Antibody mutations at the strands of a bacterial aspartic protease

A tyrosine on a β-strand, with several glutamates nearby, marks the site considered here on a bacterial Clan AA aspartic protease. An antibody Fv rests against this ring with an arginine from each chain. Everything said here about structures and binding comes from computational prediction, not measurement.

Target: MMMGSVNSRREAIIQFVVLGENHQRQAIKAVIDTGYTGFLTLPSAIITKLGLTWYMQEEGILGDGSLCMFNVFEATVIWDGQIKSIEINESETDPLVGMGLLDGYELNIQGFAGGLVTIKPLS

Starting Fv: VH: QVQLVQSGAEVKKPGASVKVSCKASGYIKTSKKVHWVRQAPGQGLEWMGWINTTYGVTNYAQKVQGRVTMTADTSTSTAYMDLRSLRSDDTAVYYCARREAGTPNLVWGQGTTVTVSS VL: DIVMTQTPLSLSVTPGQPASISCKSSQSFLYDNRNLSLYWYLQKPGQPPQLLIYEVSKLDSGVPDRFSGSGSGTDFTLKISRVEAEDVGIYYCMQRREMQLTFGQGTKVEIK

Modelled complex:
Amino acid sequence: MMMGSVNSRREAIIQFVVLGENHQRQAIKAVIDTGYTGFLTLPSAIITKLGLTWYMQEEGILGDGSLCMFNVFEATVIWDGQIKSIEINESETDPLVGMGLLDGYELNIQGFAGGLVTIKPLS
Amino acid sequence: QVQLVQSGAEVKKPGASVKVSCKASGYIKTSKKVHWVRQAPGQGLEWMGWINTTYGVTNYAQKVQGRVTMTADTSTSTAYMDLRSLRSDDTAVYYCARREAGTPNLVWGQGTTVTVSS
Amino acid sequence: DIVMTQTPLSLSVTPGQPASISCKSSQSFLYDNRNLSLYWYLQKPGQPPQLLIYEVSKLDSGVPDRFSGSGSGTDFTLKISRVEAEDVGIYYCMQRREMQLTFGQGTKVEIK
Repeated sequence: MMMGSVNSRREAIIQFVVLGENHQRQAIKAVIDTGYTGFLTLPSAIITKLGLTWYMQEEGILGDGSLCMFNVFEATVIWDGQIKSIEINESETDPLVGMGLLDGYELNIQGFAGGLVTIKPLS
Repeated sequence: QVQLVQSGAEVKKPGASVKVSCKASGYIKTSKKVHWVRQAPGQGLEWMGWINTTYGVTNYAQKVQGRVTMTADTSTSTAYMDLRSLRSDDTAVYYCARREAGTPNLVWGQGTTVTVSS
Repeated sequence: DIVMTQTPLSLSVTPGQPASISCKSSQSFLYDNRNLSLYWYLQKPGQPPQLLIYEVSKLDSGVPDRFSGSGSGTDFTLKISRVEAEDVGIYYCMQRREMQLTFGQGTKVEIK
């Protein structure tokens, strides 16, 4: 089970570790975004610090319907005590956790500042 | 260029196990993920799973879940695929594949023929 | 699981004539930010697959310009403007998504 909290900006925050290519470990605070179907976004500075391996370039659709190009990287994370190998999107926003990492989990959010966030395995 | 060199052909009886090796050589870095793909005679390509060679994390295709174990030895740059409880429909060419870092391309091994017959 | 469906499964072509192969995904690429993760491979007899087209439409180095790829969403197409004897083999579309490789069934291209 993972635990986090709702911040003063009404964002559900969870913390976990991203593993680097040379045994680095980086704790990441991410906003949970159930509208994001991928796994994780990270800014360029963190990707570079961890030496993450470029995977491909992709084309996404922004909220205004316009197209943008972005880079995809390979990453390994510790998620609910388990090591997972995932794809991440490079983005300069705060890190986002999407439904890809929530697959197989129950998300509970107490919807107020300081409210509890829990992520529990469904089985 | 990186090359993937696989172990030689194998003939096995039903119920046995086979362990195929895939050794990376060359000076170009590759993705830490090694895919295993098989192809039965006259059939299409079937993804079996991957291993992250640094952390030993695996993901297996449902069809082979429970019968396959993928491992890696980073000191020798070698990945292994061990398939147990062999059946005649496991007769196939087994390929390993890795992405060359900085490119979209998969580099494929030469293939290992595994024949399962009584 | 994502299923990639190719049509036709077999294609017999007169030399110099065009060929077209369709690949359909069970899931849309557009809304998952994986719009370019579609690849085309050619497997010649006795050989491992070789890359032809990456990121939907980009030719791999050394691939003749008679090959082209297009598509978006769930529908993708490989075209050969003039089929030559060296183009004989089995063509696969492949999606690289959710940390998996998903192949279509293959399309066998033969010369009449």

The prefixes H: and L: denote the antibody's heavy and light chains, and unprefixed residues belong to the target. Numbering runs sequentially along each chain. Each mutant is made from, and compared with, the template, the best design so far.

The first mutation, L:L36N, replaces a CDR-L1 leucine that lies against Glu58 and Glu59 and hydrogen-bonds to Glu58 through its backbone. The mutant underperforms in silico. Asparagine only grazes the strand, and neighbouring L:Arg34 and L:Asn35 lose hydrogen bonds, so leucine's nonpolar bulk may help seat the loop.

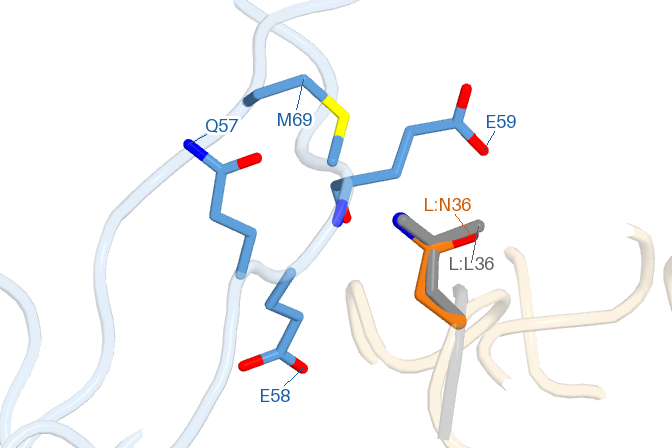
L:L36N is shown with the old side chain in gray, the new in orange, and target residues Gln57, Glu58, Glu59 and Met69 in blue. Dashes in these pictures mark polar contacts in a single prediction; the text follows the consensus of the predictions, so the two can differ.

L:N35P alters an asparagine that bonds to the backbone of Glu59 and, through its own backbone, to Glu58. It is predicted to impair binding severely. The antibody can no longer be placed reliably, plausibly because proline lacks both the backbone NH and the side-chain amide available for such bonds.

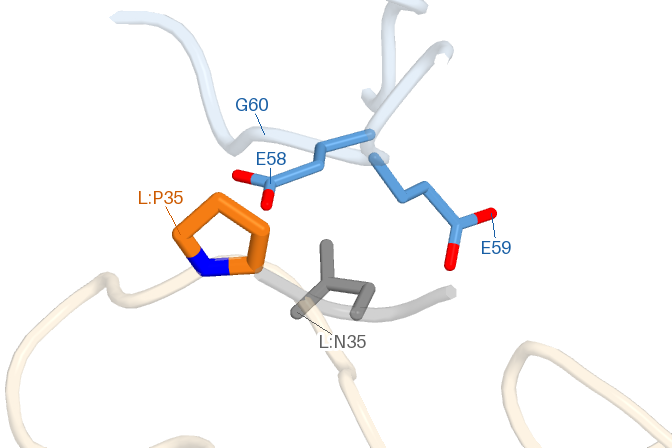
L:N35P appears with Glu58, Glu59 and Gly60.

In CDR-H2, H:Y55L exchanges a tyrosine that rests on Leu19 and Thr76 and bonds to the Gly20 backbone. The mutant is far inferior by the score, and its docking is uncertain. Leucine probably cannot match the ring's reach, and it offers no hydroxyl.

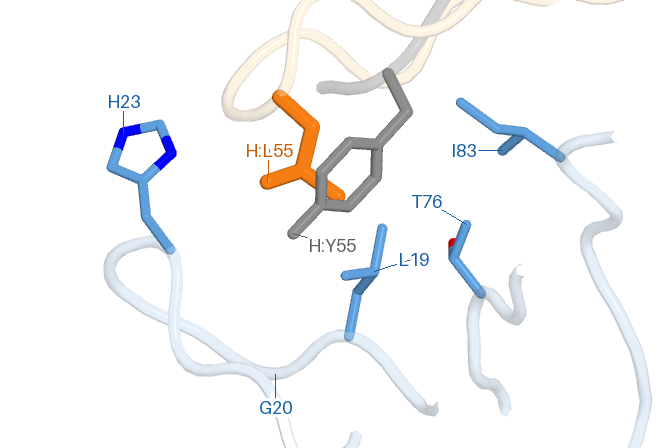
H:Y55L appears with Leu19, Gly20, His23, Thr76 and Ile83.

L:N33F puts an aromatic ring where asparagine touches Phe70. The change is predicted to be deleterious. Phenylalanine reaches Glu58 and Gly60 as well as Phe70, but L:Arg34 loses its salt bridge to Glu87, which pairs with L:Arg96 instead, and L:Asn35 loses its bond to Glu58. The added packing seems not to repay the disturbance next door.

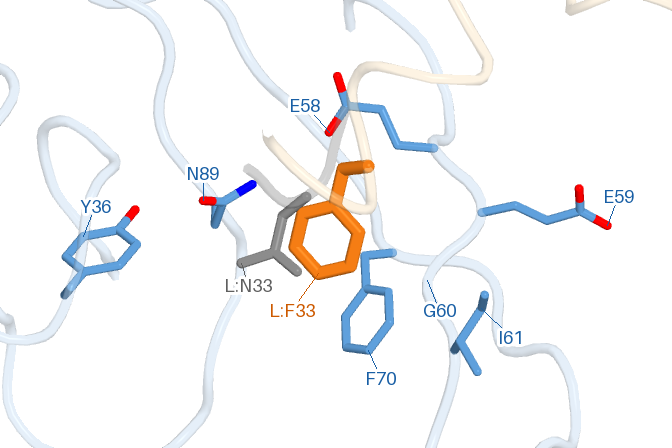
L:N33F is drawn among residues including Glu58, Gly60, Ile61 and Phe70.

L:R34P replaces an arginine that lies along Glu58 and Val72, forms a salt bridge with Glu87 and bonds to Asn89. This mutant underperforms heavily in silico, yielding no dependable complex. Proline removes the polar side chain and may also distort the loop.

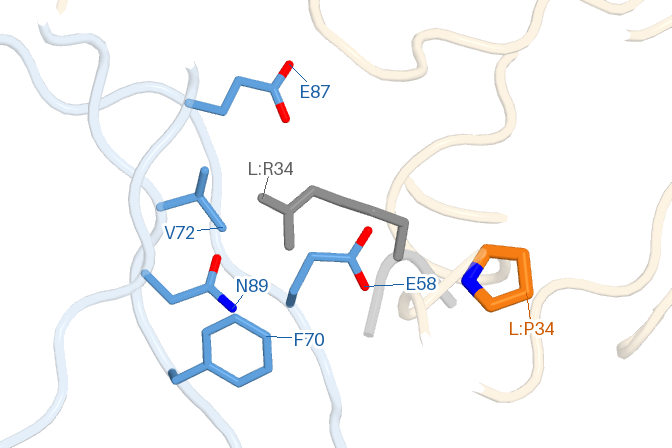
L:R34P is overlaid on the template's pose, with Glu58, Val72, Glu87 and Asn89.

L:L36E returns to the leucine beside Glu58 and Glu59. Binding is predicted to be greatly impaired, and no trustworthy arrangement emerges. Lost nonpolar packing would account for both asparagine and glutamate here, with charge repulsion a likely further cost for glutamate.

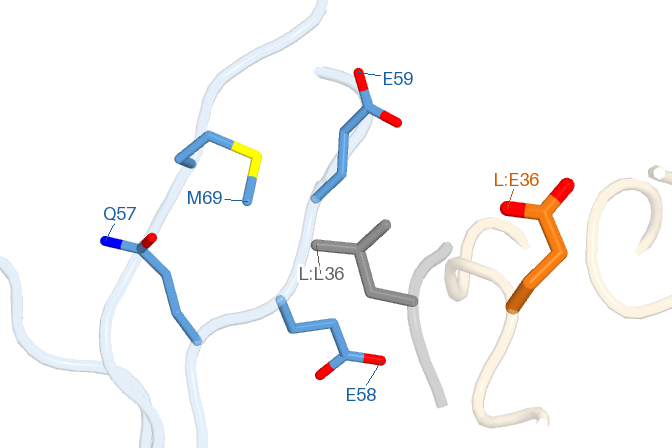
L:L36E appears with Gln57, Glu58, Glu59 and Met69.

Still on the starting template, H:N52D converts an amide that hydrogen-bonds to Thr76 into a carboxylate. The mutant is superior by the score and becomes the template. Aspartate itself hardly meets Thr76, but H:Lys33 gains a bond to Ser85, and L:Arg96 gains hydrogen bonding to the target's Tyr55. The benefit appears indirect, since the aspartate's own contacts do not explain it.

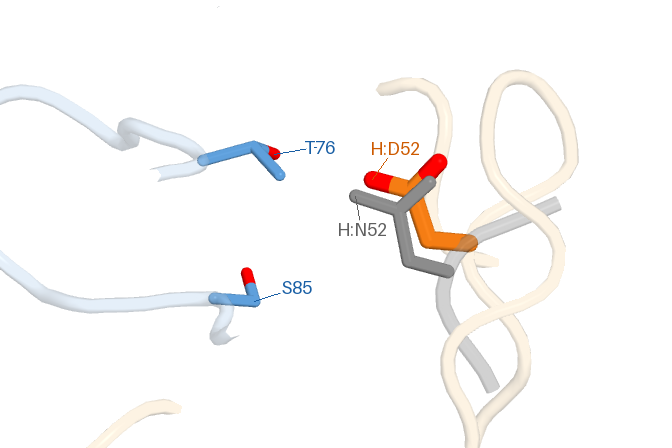
H:N52D is shown with Thr76 and Ser85.

L:R34H changes the arginine that now touches Met56 along with Glu58, Val72, Glu87 and Asn89. The mutation is predicted to be neutral and is not kept. Histidine hydrogen-bonds to Glu87, while L:Leu36 reaches Met69 and L:Ser37 trades Met56 for a bond to Glu58. Arginine thus seems replaceable by another hydrogen-bond donor, a role proline cannot fill.

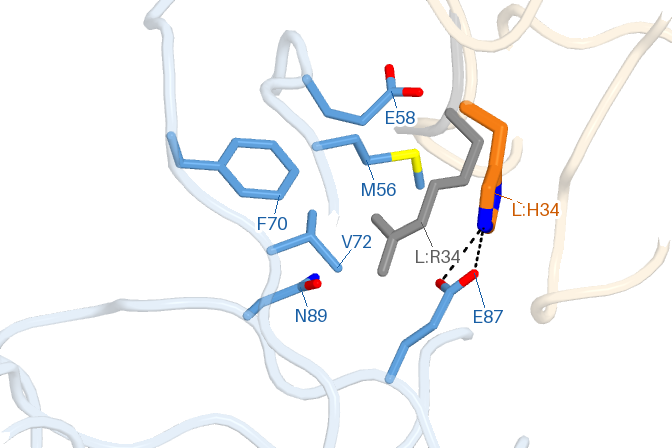
L:R34H appears with Met56, Glu58, Val72, Glu87 and Asn89.

In CDR-L3, L:M99L replaces a methionine that nestles against Tyr55, Glu74, Ser85 and Ile86, its backbone bonded to Glu87. The mutant is about level by the score, so methionine stays. Leucine preserves these contacts and adds packing on Glu87, but L:Asp32 loses a bond to Thr37 and the L:Arg96 backbone loses its bond to Tyr55. The gain and losses may cancel.

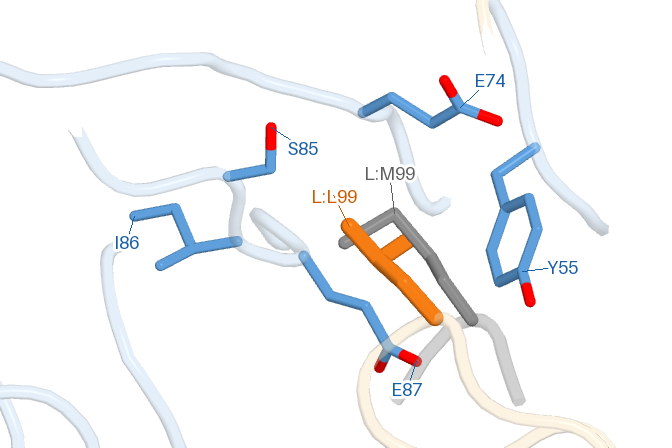
L:M99L is drawn with Tyr55, Glu74, Ser85, Ile86 and Glu87.

L:E98P alters the adjacent glutamate, which touches Phe39 and bonds through its backbone to Glu87. It is predicted to improve binding and joins H:N52D in the template. Proline keeps only the Phe39 contact. Meanwhile L:Tyr31 and L:Asp32 gain contacts along the Tyr36 to Gly38 loop, as L:Asn33 leaves Phe70 and L:Arg34 gives up Val72 and its Glu87 salt bridge. Stiffening CDR-L3 and removing a negative charge near Glu87 could both contribute.

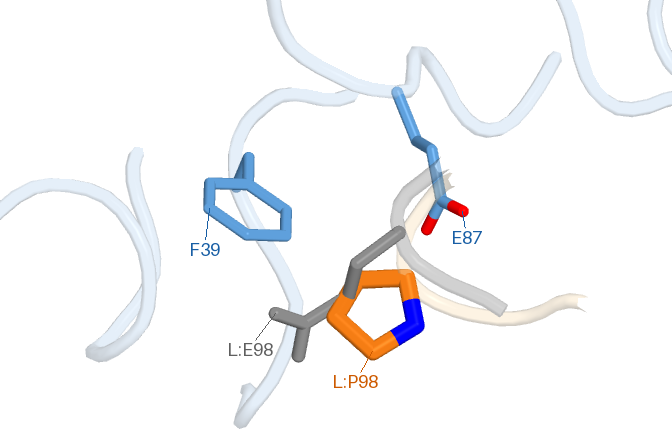
L:E98P appears with Phe39 and Glu87.

L:P98R swaps that proline on Phe39 for a long, positive side chain. The mutant is inferior by the score. Arginine merely brushes Thr37 and Phe39, the antibody shifts, and the new contacts with the target loop disappear. Since proline surpasses residues of either charge, its shape probably matters more than charge alone.

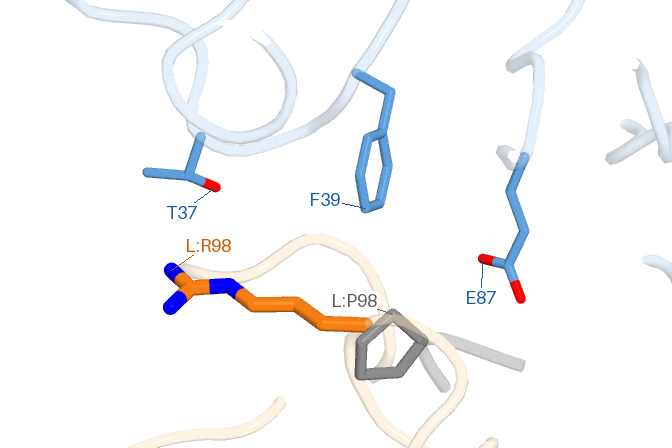
L:P98R is shown with Thr37, Phe39 and Glu87.

L:R96I replaces an arginine that lies against Tyr55 and Met56 and hydrogen-bonds with Tyr55. The change is predicted to be strongly deleterious. Isoleucine still touches the tyrosine but makes no bonds to it, the antibody moves, and H:Arg99 loses its salt bridge to Glu74. Arginine's reach and hydrogen bonding apparently help orient both chains.

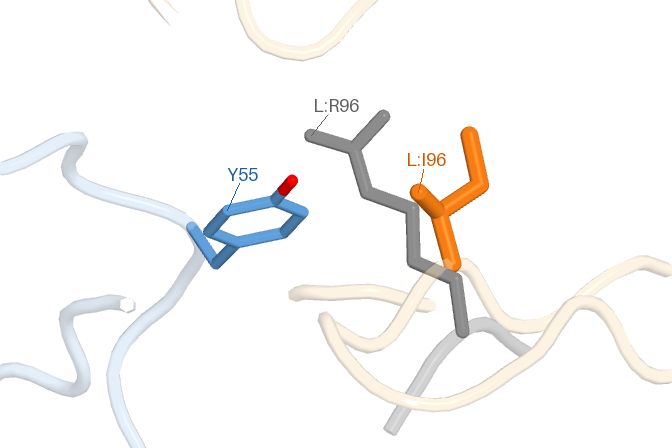
L:R96I is shown with the target's Tyr55, the template overlaid on the mutant's pose.

L:N33D changes an asparagine that, in the current template, rests on Ile61 and pairs with it backbone to backbone. The mutant underperforms by a wide margin in silico. Aspartate holds no lasting contact, and L:Tyr31 and L:Asp32 lose packing on the target loop. An added negative charge may be unwelcome near this acidic strand, much as phenylalanine's bulk seems to be.

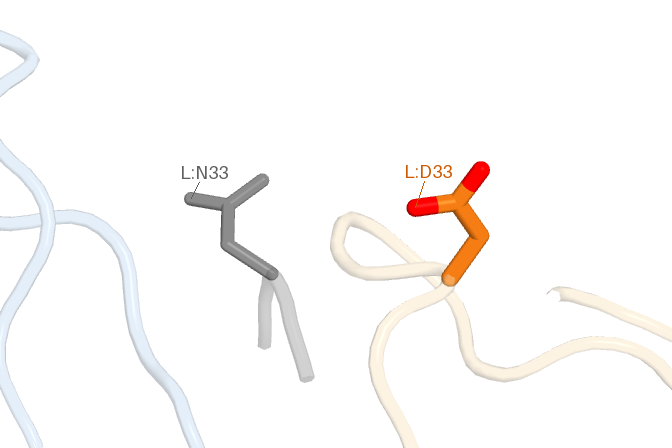
L:N33D is shown with the template overlaid on the mutant's pose and no target residue near enough to draw.

L:M99L is now made alongside H:N52D/L:E98P, where methionine contacts Tyr55, Glu74 and Ser85 through Glu87. The mutant outperforms the template in silico and is kept. Leucine makes the same contacts, H:Tyr55 gains Ile83, and L:Ser37 and L:Glu55 let go of Gln57. These differences do not clearly explain the gain, but the earlier neutral result suggests that leucine's value depends on the neighbouring proline.

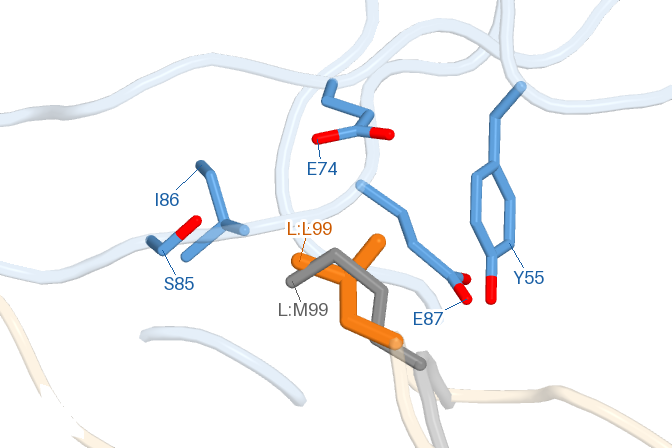
L:M99L appears with Tyr55, Glu74, Ser85, Ile86 and Glu87.

The best design of the series carries H:N52D/L:E98P/L:M99L. It is far superior to the start by the score, and its interface is predicted with confidence.

Final Fv: VH: QVQLVQSGAEVKKPGASVKVSCKASGYIKTSKKVHWVRQAPGQGLEWMGWIDTTYGVTNYAQKVQGRVTMTADTSTSTAYMDLRSLRSDDTAVYYCARREAGTPNLVWGQGTTVTVSS VL: DIVMTQTPLSLSVTPGQPASISCKSSQSFLYDNRNLSLYWYLQKPGQPPQLLIYEVSKLDSGVPDRFSGSGSGTDFTLKISRVEAEDVGIYYCMQRRPLQLTFGQGTKVEIK

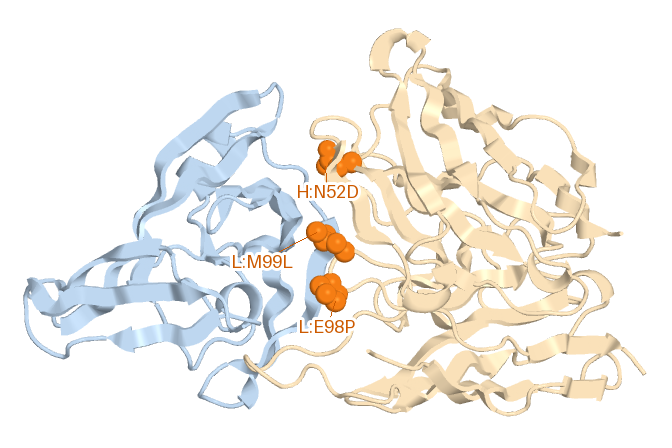
The final complex shows the target in pale blue, the antibody in pale orange and the mutated side chains as orange spheres.

The predictions favor a binder that surrounds the target's Tyr55 and meets the nearby glutamates with positive side chains. L:Arg96 and H:Arg99 contact the tyrosine, H:Arg99 and H:Lys33 pair with Glu74, and L:Arg97 pairs with Glu58 and Glu87, although of these only L:Arg96 is tested by mutation. In CDR-H2 they favor the ring and hydroxyl of H:Tyr55 at Leu19 and Gly20, with aspartate at H:52. In CDR-L3 they favor proline at L:98 against Phe39, followed by leucine along Ser85 to Glu87.

In CDR-L1, the modelled preference is for small, neutral amides at L:33 and L:35, a hydrogen-bond donor such as arginine or histidine at L:34, and leucine at L:36, judged on the starting template. The predictions argue against acidic residues at L:33 or L:36, an aromatic ring at L:33, proline at L:34 or L:35, and shorter aliphatic replacements for H:Tyr55 or L:Arg96.